# Tuning a helical minibinder against a DUF2249 protein

A tryptophan on a helix is the landmark of this site on a DUF2249 domain-containing protein from Pseudomonadota. The surrounding surface mixes methionines, prolines and other nonpolar residues with several glutamates.

Target sequence: MTERIIDARWLAPPEPMELTLAALEVLEPGGRLRLLIHREPHMLFSILEEWGYAYLTHANDDGSYDILIWHQGHPAPGSDQTLP

Starting 93-residue minibinder: SEKELKERVRKEYLKILRKELEKALGKEKNPVVKKSYRSLARLMATRKFFSNYFDVVVKGAGLRKEKSILAMMATAIRILFRDARKRVKRAQQ

In silico complex, binder last:
């Protein structure tokens, strides 16, 4: 299980989007990208959906967001405990 | 006011989006890439997409001037068209 982390919490636009899209360009089919960002990036979610990615969001205690992104059609994180 | 600034920016943003789409379509011969450009342009033209990105630029980057906000937003448009083309080309290989 491969997971890459992008910490974009203190970066000015458009750097968080640019870094995320660059990482997704080389993301392996079974890989995962974890994005740390200070605001919930609703505009990015629209792009992810358009381009065939799934994602999960988690709001951290400090108000930032932890967003896990993977290729649609692959098992969601933690779903490997679910029997077919 | 911020509402007045946001509406002025939205009108200019839509003009920029149209110009960038026309430029991208005019240079592109691959019909799958063209379809992707049009789909992205429709998405980026929505009030929801604009409003979300405007908030990121103003509240996240602290930009207050109309010209600066538009320059940042135009960069996002260009990035998305570039990456859409790359994604289609990769998929066709």
């Amino acid at each position: 299980m491969t997971e890459r982390i992008i910490d974009a919490r203190w970066l000015a636009p458009p750097e968080p989007m640019e870094l995320t899209l660059a990482a997704l360009e080389v993301l392996e089919p079974g890989g995962r990208l974890r994005l740390l960002i200070h605001r919930e990036p609703h505009m990015l979610f629209s792009i992810l959906e358009e381009w065939g990615y799934a994602y999960l969001t988690h709001a951290n205690d400090d108000g930032s967001y932890d967003i896990l992104i993977w290729h649609q059609g692959h098992p969601a994180p933690g779903s490997d405990q679910t029997l077919p | 006011s911020e509402k007045e600034l946001k509406e002025r920016v939205r009108k200019e943003y839509l003009k920029i989006l149209r110009k960038e789409l026309e430029k991208a379509l005019g240079k592109e011969k691959n019909p799958v890439v063209k379809k992707s450009y049009r789909s992205l342009a429709r998405l980026m033209a929505t009030r929801k997409f604009f409003s979300n990105y405007f908030d990121v630029v103003v509240k996240g980057a602290g930009l207050r001037k109309e010209k600066s906000i538009l320059a940042m937003m135009a960069t996002a448009i260009r990035i998305l068209f570039r990456d859409a083309r790359k994604r289609v080309k990769r998929a066709q290989q």

All structures and binding outcomes here were computed, not measured. Each trial mutated the parent, meaning the best binder up to that point.

## 1. Positions 49 and 79

Relative to the parent, F to A at position 49 with I to V at position 79 was predicted to bind far worse. F49, on binder helix 3, had rested against target M43 and I47, and I79, on helix 4, against target P14, M17 and E18. Trimming both probably removed hydrophobic packing, though the variant could not be placed reliably.

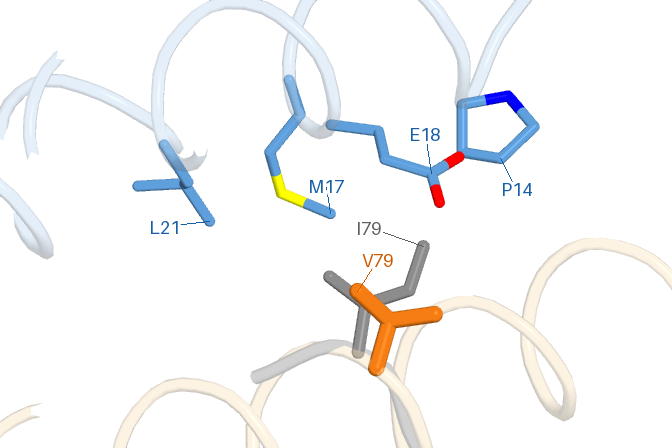
I to V at position 79, overlaid on the parent's pose, with the old side chain gray, the new one orange and target P14, M17, E18 and L21 blue. The close-ups each come from a single predicted structure, whose polar contacts are dashed; the text goes by what most predictions agree on, which may be fewer bonds.

## 2. Position 83

With D to Y at position 83, the modelled complex became far more stable. The aspartate on helix 4 had lain against target L21 and W51, a poor setting for a charge. Tyrosine kept both contacts and reached target A22 and E25, so its ring probably covered this nonpolar patch better. Binder A84 also gained contact with target W51, although binder R87 lost its hydrogen bond to target Y53. This became the parent.

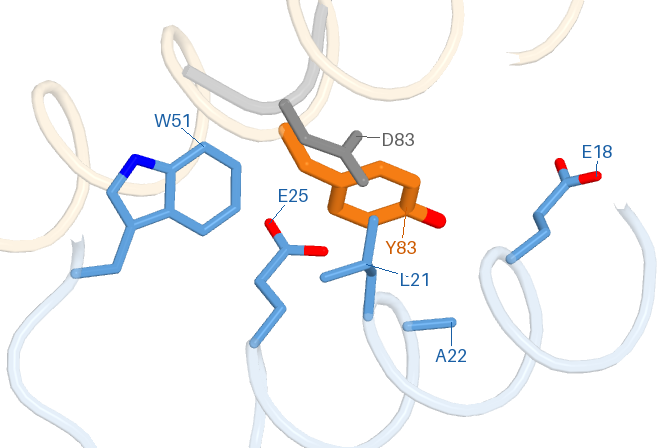
D to Y at position 83, with target L21, A22, E25 and W51.

## 3. Positions 83 and 87

The predicted consequence of Y to R at position 83 and R to A at position 87 was greatly weakened binding. Both original residues had touched target W51, and R87 had hydrogen-bonded to its backbone. No dependable pose emerged, but losing the ring and that bond together plausibly loosened the hold around the tryptophan.

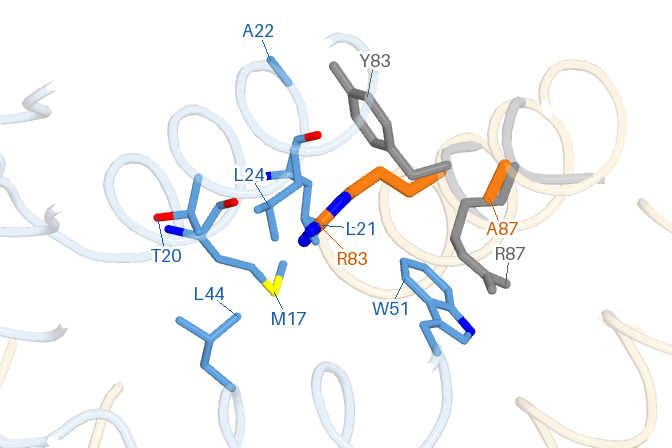
Y to R at position 83 and R to A at position 87, overlaid on the parent's pose near target L21, A22 and W51.

## 4. Positions 49, 59, 82 and 84

The form with F to I at position 49, K to R at 59, R to K at 82 and A to G at 84 was expected to grip about as tightly as the parent. I49 kept target M43 but lost S46 and I47, while G84 only grazed target W51. K82 preserved the salt bridge to target E18, and position 59 still hardly reached target R39. These conservative swaps seemed tolerable, but were not kept.

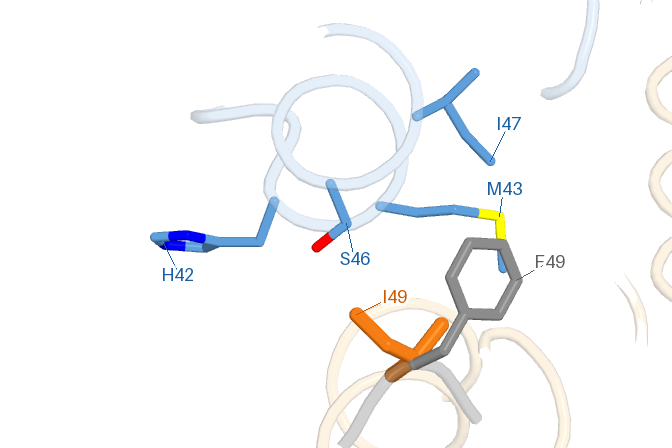
F to I at position 49, with target M43, S46 and I47.

## 5. Positions 56 and 79

As for V to K at position 56 with I to K at position 79, the prediction was much looser binding. V56 had touched target P13, and I79 had covered target P14, M17 and E18. Burying lysine charges on this largely nonpolar surface was probably costly, although there was no trustworthy pose to inspect.

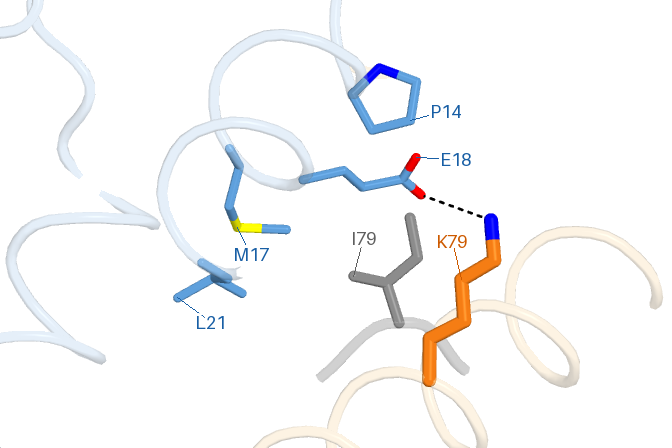
I to K at position 79, with target P14, M17 and E18.

## 6. Positions 40, 43, 49 and 90

Changing L to M at position 40, L to A at 43, F to L at 49 and R to E at 90 badly hurt predicted binding. On helix 2, L40 had met target W51, and L43 target S46 and E50. F49 had packed nearby, and R90 had bonded to the backbone of target E25. The new placement was uncertain, so thinner packing and repulsion from that glutamate were only possible explanations.

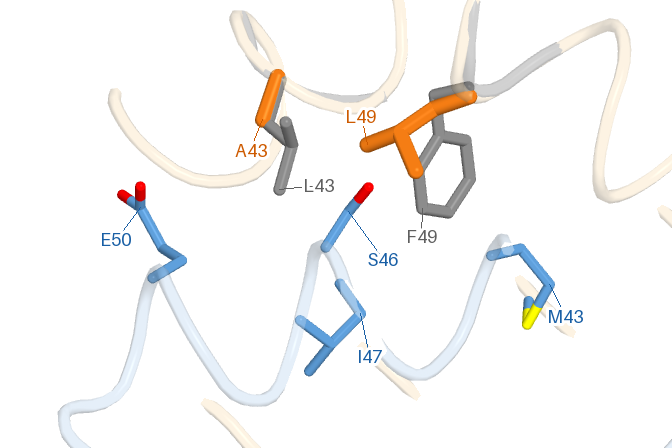
F to L at position 49 and L to A at position 43, overlaid on the parent's pose near target M43, S46, I47 and E50.

## 7. Positions 83 and 90

Compared with the parent, Y to V at position 83 with R to F at position 90 was computed to bind far worse. Valine still touched target L21 and W51 but fell short of A22 and E25. Phenylalanine lost the arginine's hydrogen bond to the target E25 backbone and found no lasting partner. Either loss could have mattered.

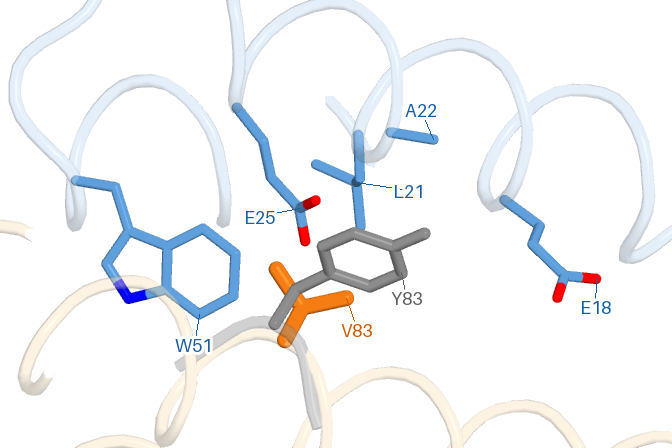
Y to V at position 83, with target L21, A22, E25 and W51.

## 8. Positions 49 and 87

Once the binder acquired F to Y at position 49 and R to V at position 87, the modelled complex was far less stable. Y49 kept only target M43, perhaps because its hydroxyl fitted poorly. V87 still touched target W51, but its side chain could not donate the hydrogen bond to that residue's backbone. Binder I79 also lost target M17.

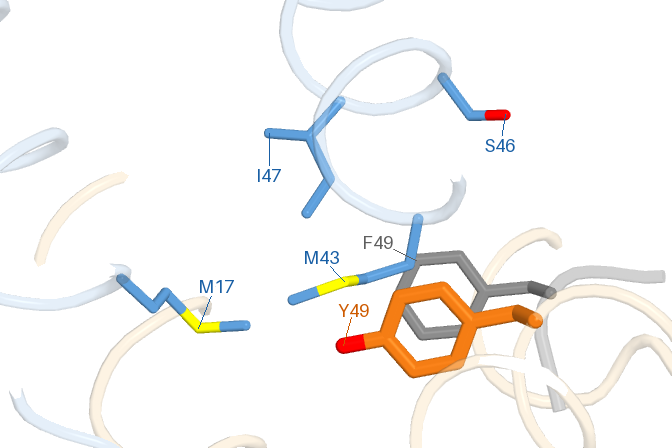
F to Y at position 49, with target M17, M43, S46 and I47.

## 9. Positions 53, 80, 87 and 90

The expected result of Y to I at position 53, L to M at 80, R to I at 87 and R to Y at 90 was much weaker binding. Binder Y53 had contacted target M43, and L80 target M17 and I47. Both arginines had bonded to the target backbone. Without a credible pose, the damage could not be traced to any one mutation.

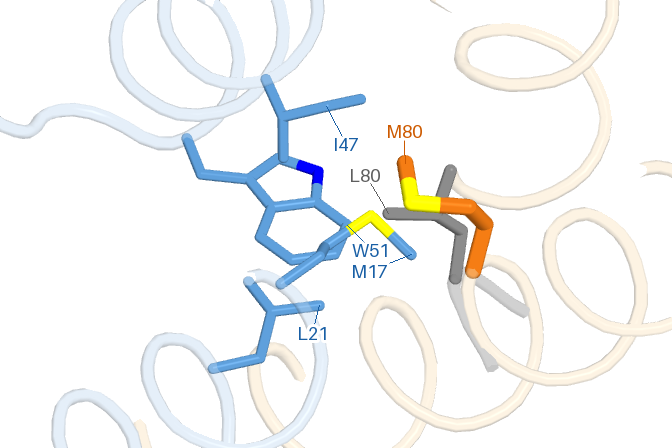
L to M at position 80, overlaid on the parent's pose near target M17, L21, I47 and W51.

## 10. Positions 60 and 75

The binder with G to D at position 60 and T to R at position 75 was predicted to grip more tightly. The glycine on helix 3 had only brushed target P13 and R39. Aspartate hydrogen-bonded to target H38 and formed a salt bridge with R39, a plausible match for this basic corner. R75 also packed against target P14, which threonine had scarcely reached. Both mutations were carried forward.

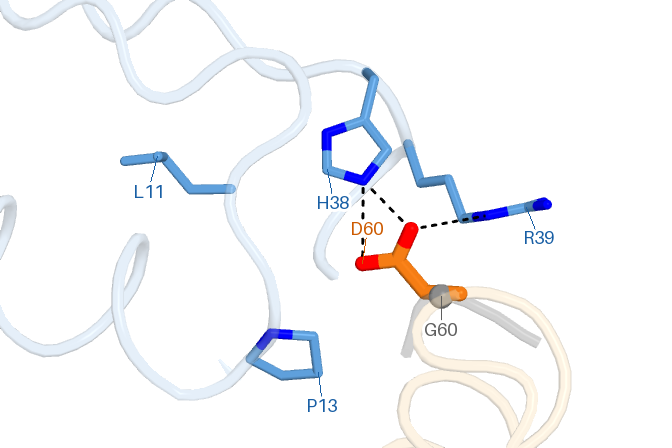
G to D at position 60, with target P13, H38 and R39.

## 11. Positions 53 and 56

For Y to L at position 53 with V to E at position 56, the prediction was tighter binding. Leucine kept the contact with target M43 using less bulk. Glutamate traded valine's packing against target P13 for a hydrogen bond to the M43 backbone, perhaps helped by its smaller neighbour. The pair joined the parent.

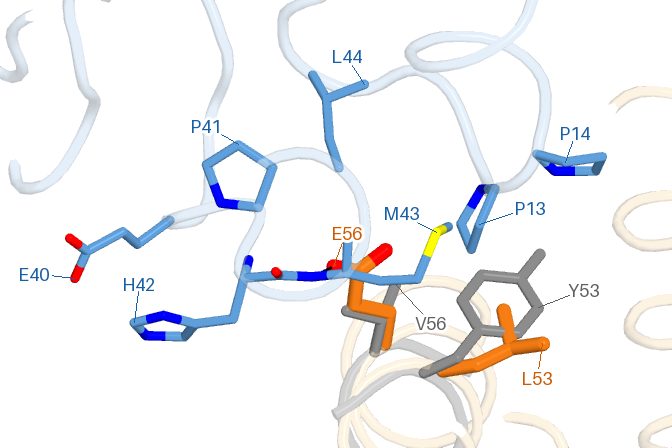
V to E at position 56 and Y to L at position 53, with target P13, H42 and M43.

## 12. Positions 86 and 87

Changing K to H at position 86 and R to Y at position 87 hurt modelled binding. H86 stayed against target E25 and bonded to its backbone. Y87 exchanged the backbone bond to target W51 for bonds to the L21 and E25 backbones, and touched target L24, W51 and Y53. Binder R90 lost a salt bridge to target E25, but R75 gained one to target E18. The contacts did not clearly explain the decline.

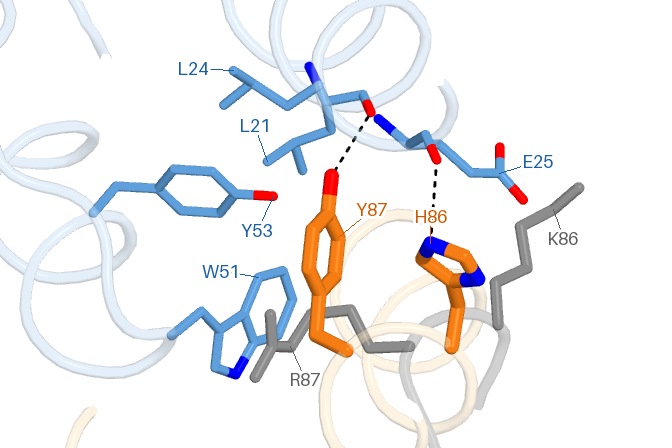
R to Y at position 87 and K to H at position 86, with target L21, L24, E25, W51 and Y53.

## 13. Positions 60 and 79

Against the parent, D to Y at position 60 with I to H at position 79 was predicted to bind far worse. Tyrosine lay against target A12 and P13, giving up the aspartate's polar links to target H38 and R39. The more polar H79 kept target M17 and E18 but lost P14. Both charge pairing and hydrophobic fit probably suffered.

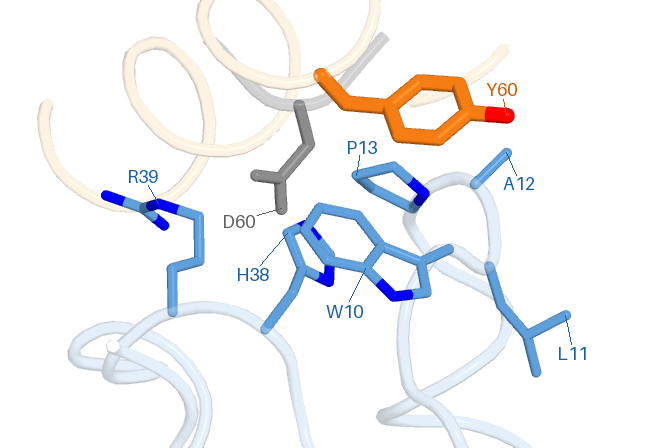
D to Y at position 60, with target A12, P13, H38 and R39.

## 14. Positions 49, 80, 86 and 87

With F to V at position 49, L to G at 80, K to T at 86 and R to K at 87, the computed complex was far less stable. V49 retained only target M43, and G80 lost target M17 and I47. T86 and K87 kept their predecessors' contacts, which pointed toward lost hydrophobic bulk as the cause. Glycine may also have destabilized helix 4.

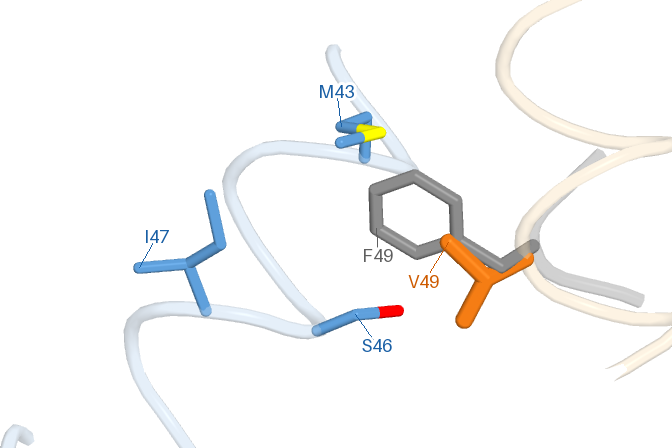
F to V at position 49, with target M43, S46 and I47.

## 15. Positions 59 and 64

The predicted effect of K to E at position 59 and R to K at position 64 was essentially unchanged binding. At position 59, a salt bridge to target R39 replaced a backbone hydrogen bond to the same residue, possibly an even trade. Loop position 64 had no consistent target contact either way. The parent was retained.

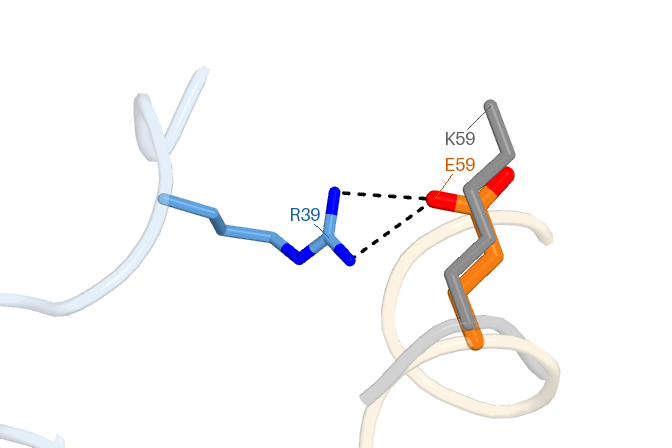
K to E at position 59, with target R39.

## 16. Positions 52, 59, 76 and 86

The form carrying N to D at position 52, K to E at 59, A to Y at 76 and K to R at 86 was expected to grip more tightly. The alanine on helix 4 had hardly reached target P14 and M17, whereas tyrosine spread across P13, P14, M17 and M43, apparently filling a nonpolar gap. R86 added a salt bridge to target E25, E59 paired with target R39, and D52 kept target H42 and M43. Y76 was a plausible contributor, but was never tested alone. All four were kept.

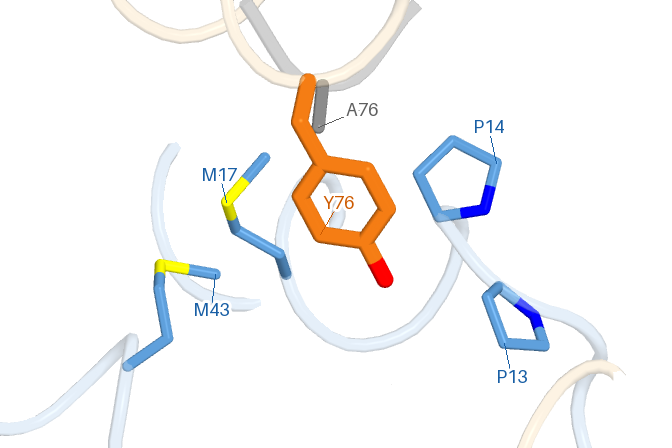
A to Y at position 76, with target P13, P14, M17 and M43.

## What this target wants

Trial 16 gave the best design, predicted to bind far better than the start. It combined the mutations from trials 2, 10, 11 and 16.

Final sequence: SEKELKERVRKEYLKILRKELEKALGKEKNPVVKKSYRSLARLMATRKFFSDLFDEVVEDAGLRKEKSILAMMARYIRILFRYARRRVKRAQQ

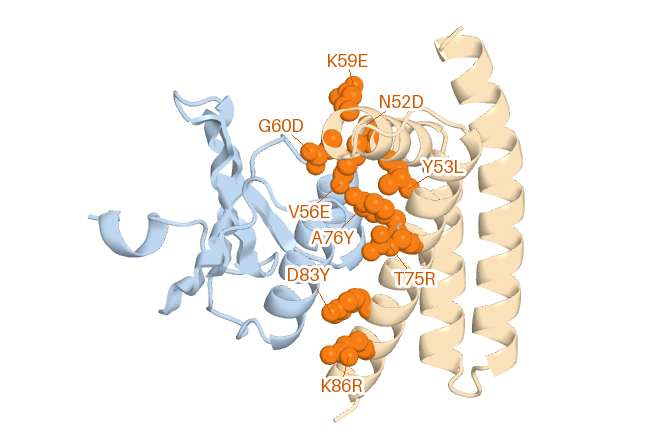
The final complex, with the target pale blue, the binder pale orange and side chains that differ from the start as orange spheres.

The predictions favored broad hydrophobic coverage. The clearest case was binder Y83 over target L21 and W51, the only mutation tested alone. The best design also placed Y76 and I79 over target P14 and M17, and F49, L53 and L80 around target M43 and I47. Isoleucine appeared tolerable at position 49.

Around that core, the predictions favored acidic binder residues at 60, facing target H38 and R39, and at 56, although the latter's hydrogen bond was absent from the final model. They also favored basic side chains at 82, 86 and 90, facing target E18 and E25, and arginine at 87, bonding to the target W51 backbone.

The changes to avoid, all inferred from combined mutations, were shrinking the hydrophobic core, putting charge at 79 or 83, and replacing the arginines at 87 and 90 with nonbasic residues.